The target is the DNA sulfur modification protein DndE from Gammaproteobacteria.

Target sequence: MNVFPHKFKISASSTAKLKYLKSKTGLTPNILSRFAIALALADENGLGNASVSDLDGQEFNAPTLFGEHLDIYEALLRQFTHQSALEWDPVRHVASLIEVGLHKMGHVRSLKDVALLIGSK

Starting minibinder sequence: SINLLALFLLIITIFQALIELNPGNKDEVKDLKEMEKALTKEFPKAKIDKKKLRKAFDKNLKKVKKRKPLSPEILKRFEKALEELEKAIDEAN

The predicted pose of the binder on its target:
């Protein structure tokens, strides 16, 4: 069984977007990344052909990134990987999901804007 | 399905964000944490009890509304997101 990593890195671009979103929303990068992951997973196209550009940005410890629900994120990522016929590469896949989700959050200036994205299904 | 899990994670993350943005009111933080726990308890991996999930959400939302909602617009979006989650559960079952 493949091991779930203790550390996750994201792209330099995602790191810059998280800094910007923090300045606009007051939310920490770990909370913003959780929104990004969920929004990317809710998209019917999934990752499509998207691939993270690099892994040169911010590093998170897994408990910091996922909080008290790390086991739910692990289960979800294993299901996502299997359903998408991807190799088990959780660091790259999480970084890609964060990058896709942050792109969807380009207009977010407050928590209210994130809530509107939930309802737009 | 992944869409159902993603909607659940979005709802949970909104509660975490509300707690992060409003740390000064201890009673409100406690109520929000109780709502998060109640929802998480009813959404184990592959087993979703829609009736218990709705009951837990309504109970805790009623407490928050009576105590003074932190953001009525966000609470309205929570209710709509829960409705979409319930619809997705029905479609999955």
């Amino acid at each position: 069984m493949n091991v779930f990593p203790h550390k996750f890195k994201i792209s330099a671009s995602s790191t810059a977007k998280l800094k910007y979103l923090k300045s606009k929303t007051g939310l920490t990068p770990n909370i913003l990344s959780r929104f990004a992951i969920a929004l990317a997973l809710a998209d019917e196209n999934g990752l499509g052909n998207a691939s993270v550009s690099d892994l040169d940005g911010q590093e998170f410890n897994a408990p910091t990134l996922f909080g008290e629900h790390l086991d739910i994120y692990e289960a979800l990522l294993r299901q996502f990987t299997h359903q998408s016929a991807l190799e088990w590469d959780p660091v790259r896949h999480v970084a890609s999901l964060i990058e896709v989700g942050l792109h969807k959050m380009g207009h977010v200036r407050s928590l209210k804007d994130v809530a509107l994205l939930i309802g737009s299904k | 399905s992944i869409n159902l899990l993603a909607l659940f994670l979005l709802i949970i993350t909104i509660f975490q964000a509300l707690i992060e943005l409003n740390p000064g009111n201890k009673d409100e933080v406690k109520d929000l944490k109780e709502m998060e726990k109640a929802l998480t308890k009813e959404f184990p991996k592959a087993k979703i009890d829609k009736k218990k999930l709705r009951k837990a959400f309504d109970k805790n939302l009623k407490k928050v509304k009576k105590r003074k909602p932190l953001s009525p617009e966000i609470l309205k979006r929570f209710e709509k997101a829960l409705e979409e989650l319930e619809k997705a559960i029905d479609e999955a079952n």

All structures and binding outcomes described here come from computation, not measurement.

## Design 1: I14L

The substitution I14L, in the binder's first helix, leaves predicted binding essentially unchanged. Leucine lies against the target's Phe35 and Ile118 just as isoleucine does, which suggests that this hydrophobic patch accepts either branching pattern. The starting sequence remains the baseline, the best design so far, on which the next is built.

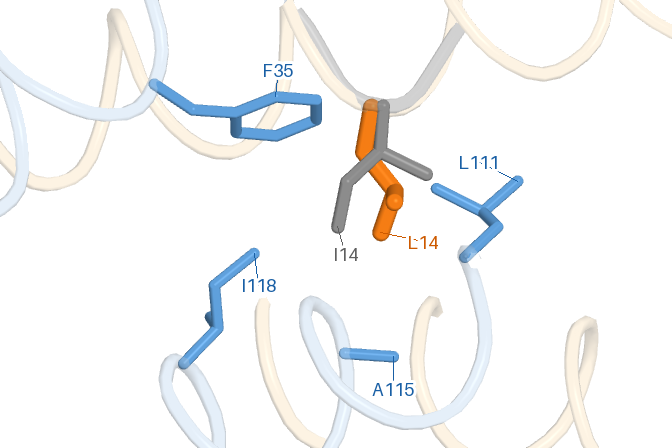
The I14L site, with the old side chain in gray, the new one in orange, and target residues Phe35, Leu111, Ala115 and Ile118 in blue. Each close-up shows one of several predicted models, with close polar atoms joined by dashes; the text goes by what most predictions agree on, which may be fewer bonds.

## Design 2: L9M and L21S

With L9M and L21S together in helix 1, the binder is predicted to bind more weakly. In the baseline, Leu9 meets the target's Tyr73 and Leu76, while Leu21 covers the target's Gly26, Leu27 and Leu111. A small, polar serine could well leave the latter patch uncovered, but the new complex cannot be modelled reliably, and the effects of the two substitutions cannot be separated. Neither is kept.

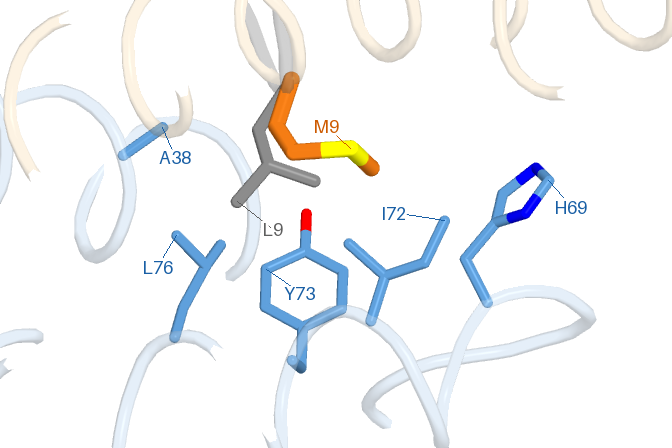
L9M with target residues Ala38, His69, Ile72, Tyr73 and Leu76.

## Design 3: R77A

R77A, in helix 4, gives a design predicted to bind far more tightly. Arg77 rests against the target's Ala115 and Leu116 and hydrogen-bonds to the Ala115 backbone. Alanine gives up that bond and sits against Ala115 and Ile118. Contacts also shift along helix 1, where the binder's Phe8 and Leu9 now reach target Ile72 and its Leu5 reaches target Ala75, although some other contacts lapse. A plausible reading is that a methyl group lets the helices settle onto the target in a way the long, charged arginine does not. This design becomes the baseline.

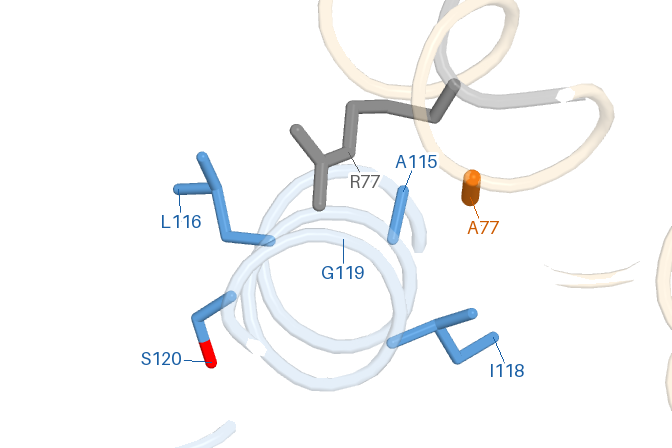
R77A beside target residues Ala115, Leu116, Ile118, Gly119 and Ser120.

## Design 4: L7W

Tighter binding is predicted when L7W is introduced in helix 1. Leu7 has no lasting contact with the target, whereas tryptophan reaches the target's Ala42 and Lys121. Its broad indole ring suits both a methyl group and the aliphatic stem of a lysine, and probably extends the buried surface at the edge of the site. L7W joins R77A in the baseline.

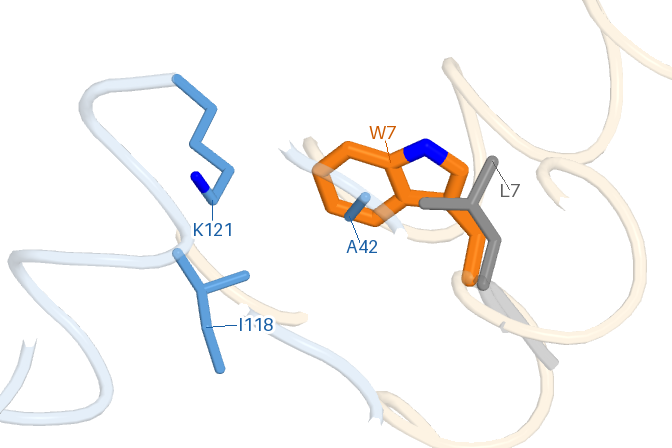
L7W with target residues Ala42, Ile118 and Lys121.

## Design 5: L18Y

The helix 1 substitution L18Y is predicted to make the design bind far more weakly. Leu18 sits against the target's Leu111, which tyrosine only grazes. The rigid ring and its polar hydroxyl seem to fit poorly where two leucines had met, though this one change in contact does not fully account for so large an effect. Leu18 stays.

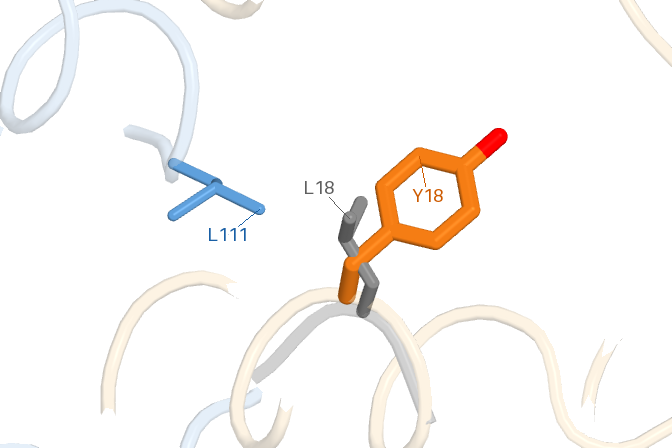
L18Y next to target residue Leu111.

## Design 6: I14L and P44K

Combining I14L in helix 1 with P44K in helix 2 yields a design predicted to bind more tightly. Leu14 keeps the contacts of isoleucine with the target's Phe35 and Ile118. Pro44 has no consistent partner, but Lys44 forms a salt bridge with target Asp71 and lies along target Ile72. Removing a proline may also steady the helix. Since I14L alone is neutral in Design 1, albeit on an earlier baseline, the lysine is the likelier source of the gain. Both substitutions are carried forward.

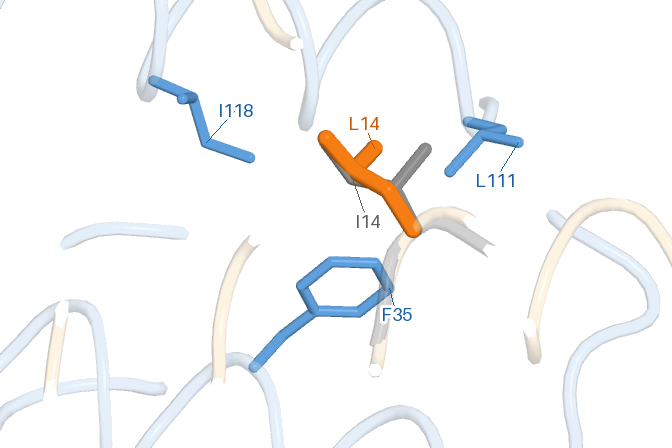
I14L among target residues Phe35, Leu111 and Ile118.

## Design 7: I12Q

With I12Q in helix 1, the binder is expected to bind more weakly. Ile12 only brushes the target's His69, and glutamine makes fuller contact with it, so the local change offers no clear explanation. Further along the helix, the binder's Asn3 loses its hydrogen bond to the backbone of target Asp43, and its Ala6 and Leu10 part from target Ala42 and Leu39, respectively. The helix may therefore sit slightly differently. The baseline is retained.

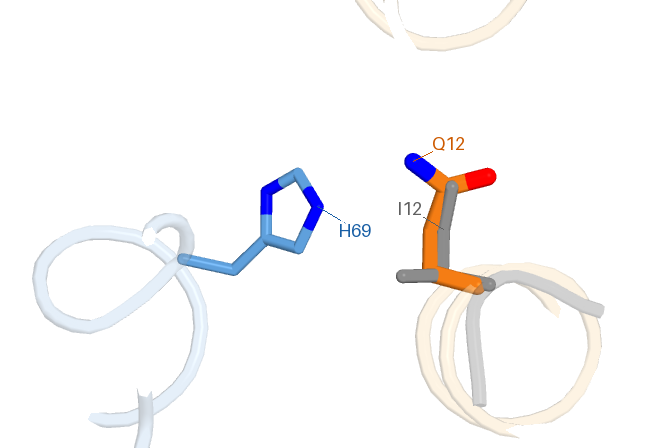
I12Q beside target residue His69.

## Design 8: S71Q

S71Q, in a binder loop, makes no appreciable difference to predicted binding. Serine and glutamine both make only glancing contact with the target's Lys112. The position appears peripheral, with either polar side chain presumably facing mostly solvent, and the substitution is not adopted.

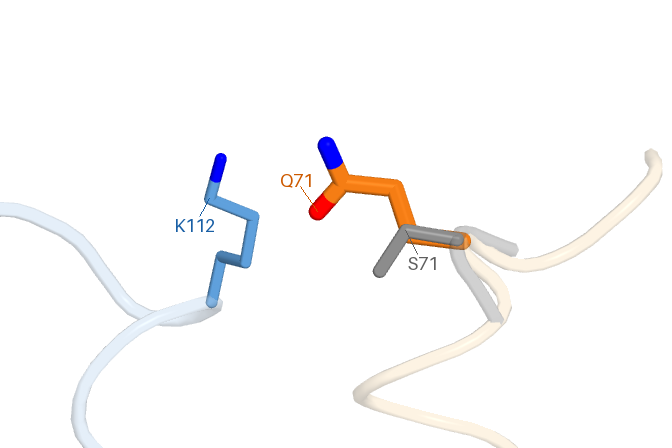
S71Q near target residue Lys112.

## Design 9: L9Y

Placing L9Y in helix 1 produces a design predicted to bind much more weakly. Leu9 nestles against the target's Ile72 and Tyr73. The tyrosine keeps target Tyr73 but exchanges Ile72 for Ala38 and His69. The binder's Phe43 also leaves Ile72, and its Ser1 and Asn3 lose their hydrogen bonds to target Gln79 and Asp43. These scattered losses suggest that the larger side chain cannot be housed without disturbing the surrounding interface. Leucine is kept.

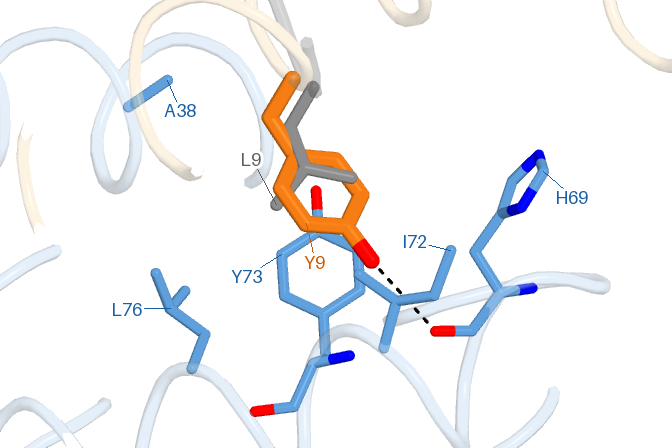
L9Y among target residues Ala38, His69, Ile72, Tyr73 and Leu76.

## Design 10: I12T

The design carrying I12T is predicted to bind about as tightly as the baseline. Threonine engages the target's His69 more fully than isoleucine does, while binder residues Glu20, Glu73 and Ile74 each give up some contact elsewhere. Because this polar side chain is tolerated, polarity alone is unlikely to explain the result with glutamine. The baseline keeps Ile12.

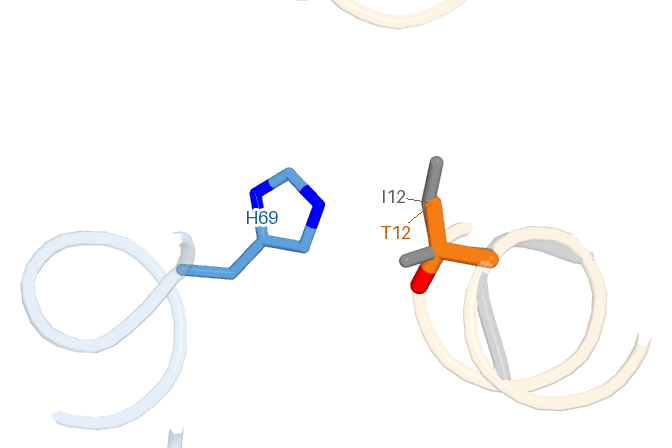
I12T with target residue His69.

## Design 11: I74M

Predicted binding holds steady with I74M in helix 4. Methionine touches the same target residues as isoleucine, Leu111 and Ala115. A flexible, unbranched hydrophobic side chain apparently serves this nonpolar surface as well as a branched one, and the baseline stands.

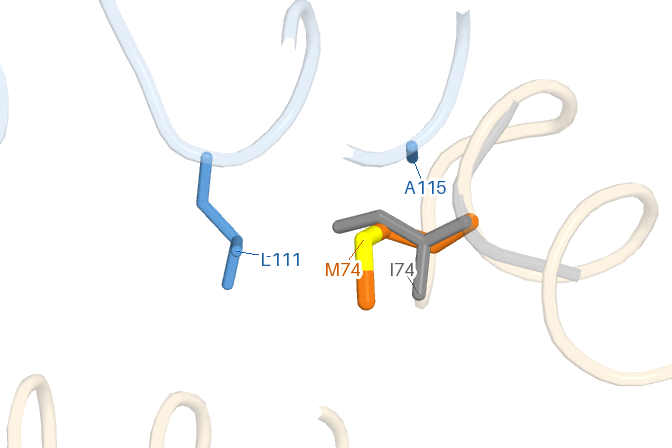
I74M beside target residues Leu111 and Ala115.

## Design 12: I74S and A81Y

When I74S and A81Y are made together in helix 4, the design is predicted to bind far more weakly. Ser74 loses the hold that isoleucine has on the target's Leu111 and Ala115. Ala81 scarcely reaches target Ile118, whereas Tyr81 lies against both Ile118 and Ala115 and hydrogen-bonds to the Ala115 backbone. Hydrogen bonds from the binder's Ser1 and Asn3 also disappear. The cost could come from the lost hydrophobic contact, from the bulk of the tyrosine, or from both. Neither substitution is kept.

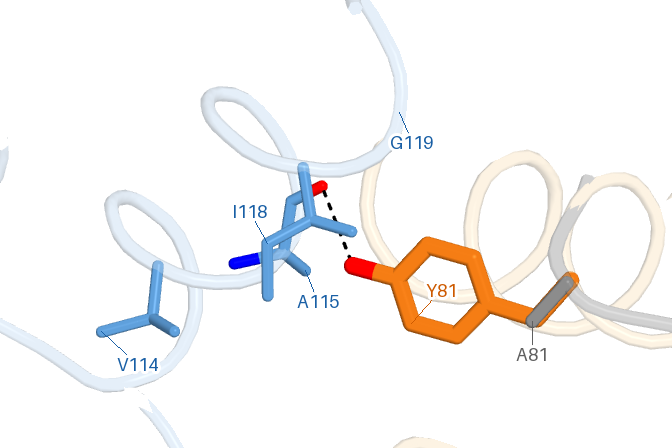
A81Y with target residues Val114, Ala115, Ile118 and Gly119.

## Design 13: I2S and S71E

Pairing I2S, at the start of helix 1, with the loop substitution S71E leaves predicted affinity about where it was. Ile2 contacts the target's Leu41, Gln79, Phe80 and Gln83, and serine maintains none of these, although the binder's Asn3 gains a hydrogen bond to Gln79. Glu71, like serine, merely skims target Lys112 despite its complementary charge. The tip of the helix may matter less than its contacts imply, but compensation between the substitutions cannot be excluded. The baseline is unchanged.

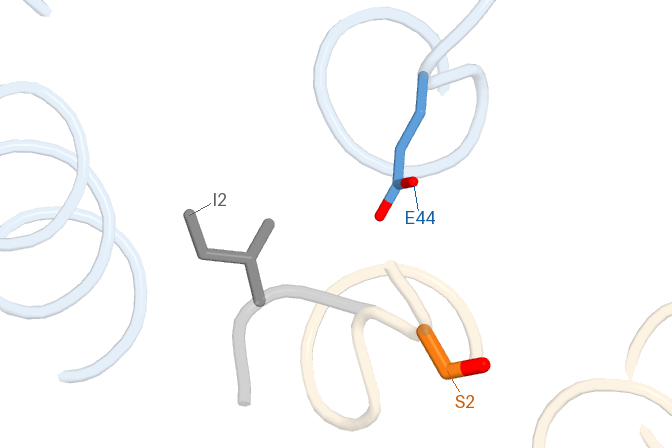
I2S, with the old binder laid onto the new pose and target residue Glu44 drawn.

## Design 14: E73Y

E73Y, in helix 4, is predicted to make the design bind neither more tightly nor more weakly. Both glutamate and tyrosine lean on the target's Lys112 and Leu116. Neither the negative charge nor an aromatic ring seems to offer a particular advantage here, and Glu73 is retained.

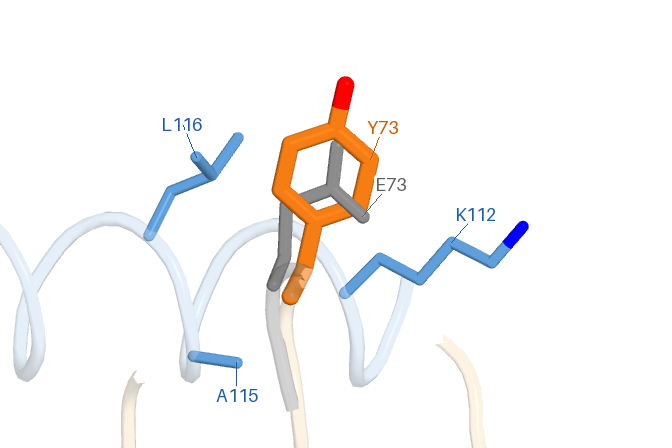
E73Y near target residues Lys112, Ala115 and Leu116.

## Design 15: A6G

Weaker binding is predicted for A6G in helix 1. The methyl group of Ala6 fits against the target's Leu41 and Ala42, while glycine is left with a marginal contact to target Leu76. The binder's neighbouring Trp7 also loses target Ala42 and Lys121. Glycine removes a small nonpolar contact and tends to loosen helices, and either effect could unsettle this end of the interface. Alanine stays.

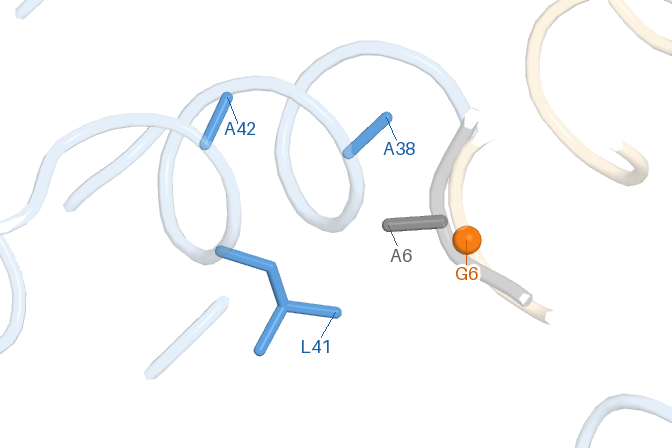
A6G with target residues Ala38, Leu41 and Ala42.

## Design 16: I12L

With I12L, computed binding is on a par with the baseline. Leucine makes fuller contact with the target's His69 than isoleucine does, as do threonine and glutamine. None of them improves the prediction, so this contact appears to be worth little. The substitution is not carried forward.

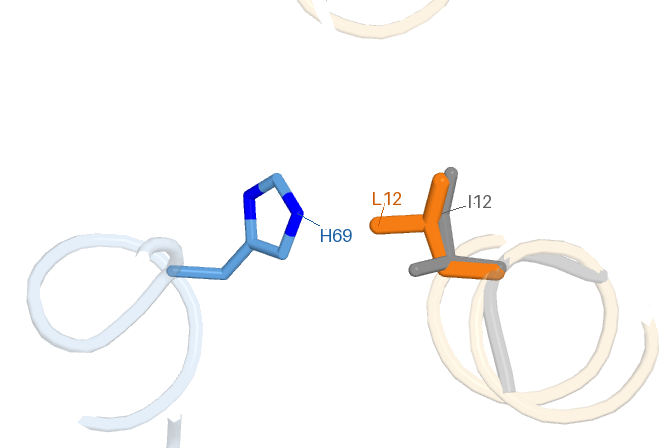
I12L next to target residue His69.

## Design 17: K80Y

The helix 4 substitution K80Y gives a design predicted to bind more weakly. Lys80 lies against the target's Gly119 and hydrogen-bonds to the backbone of target Lys121. Tyrosine preserves both interactions and adds packing against target Ile118 and Lys121, while the binder's Ile74 loses target Ala115. The ring may displace the helix slightly, but the contacts do not clearly explain the result. Lys80 is retained.

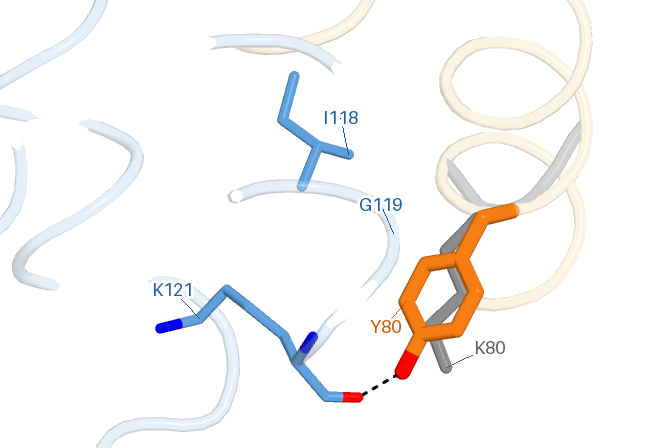
K80Y beside target residues Ile118, Gly119 and Lys121.

## The resulting binder and its interface

The best design overall is Design 6, which carries L7W, I14L, P44K and R77A. It is predicted to bind far more tightly than the starting sequence, and its interface is modelled with confidence.

Final sequence: SINLLAWFLLIITLFQALIELNPGNKDEVKDLKEMEKALTKEFKKAKIDKKKLRKAFDKNLKKVKKRKPLSPEILKAFEKALEELEKAIDEAN

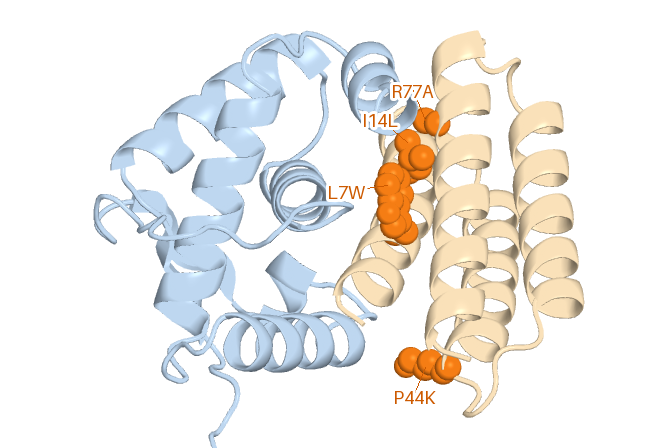
The whole final complex, with the target in pale blue, the binder in pale orange and the side chains that differ from the start as orange spheres.

Against DndE, the predictions favor a largely aliphatic face on helix 1. Leucine suits binder position 9, against target Ile72 and Tyr73, and position 18, against target Leu111, while either leucine or isoleucine serves at position 14. The binder's Leu10, Thr13, Ala17 and Leu21 complete this face, and its Gln16 and Glu20 hydrogen-bond to target Arg34 and Thr28, though none of these is tested alone. Helix 4 covers the target's surface from Leu111 to Ile118, with isoleucine or methionine at binder position 74 and, most clearly, a small alanine in place of arginine at 77.

Around this core, the predictions favor alanine at position 6, tryptophan at 7 to reach target Ala42 and Lys121, lysine at 80, and probably lysine at 44 opposite target Asp71. Binder positions 71 and 73 tolerate the replacements tried, as does position 12 apart from glutamine. The predictions argue against glycine at 6, tyrosine at 9, 18 or 80, and the pairs L9M with L21S and I74S with A81Y. Added bulk appears useful where it reaches new surface at the rim, whereas the core is better served by side chains that match the space available.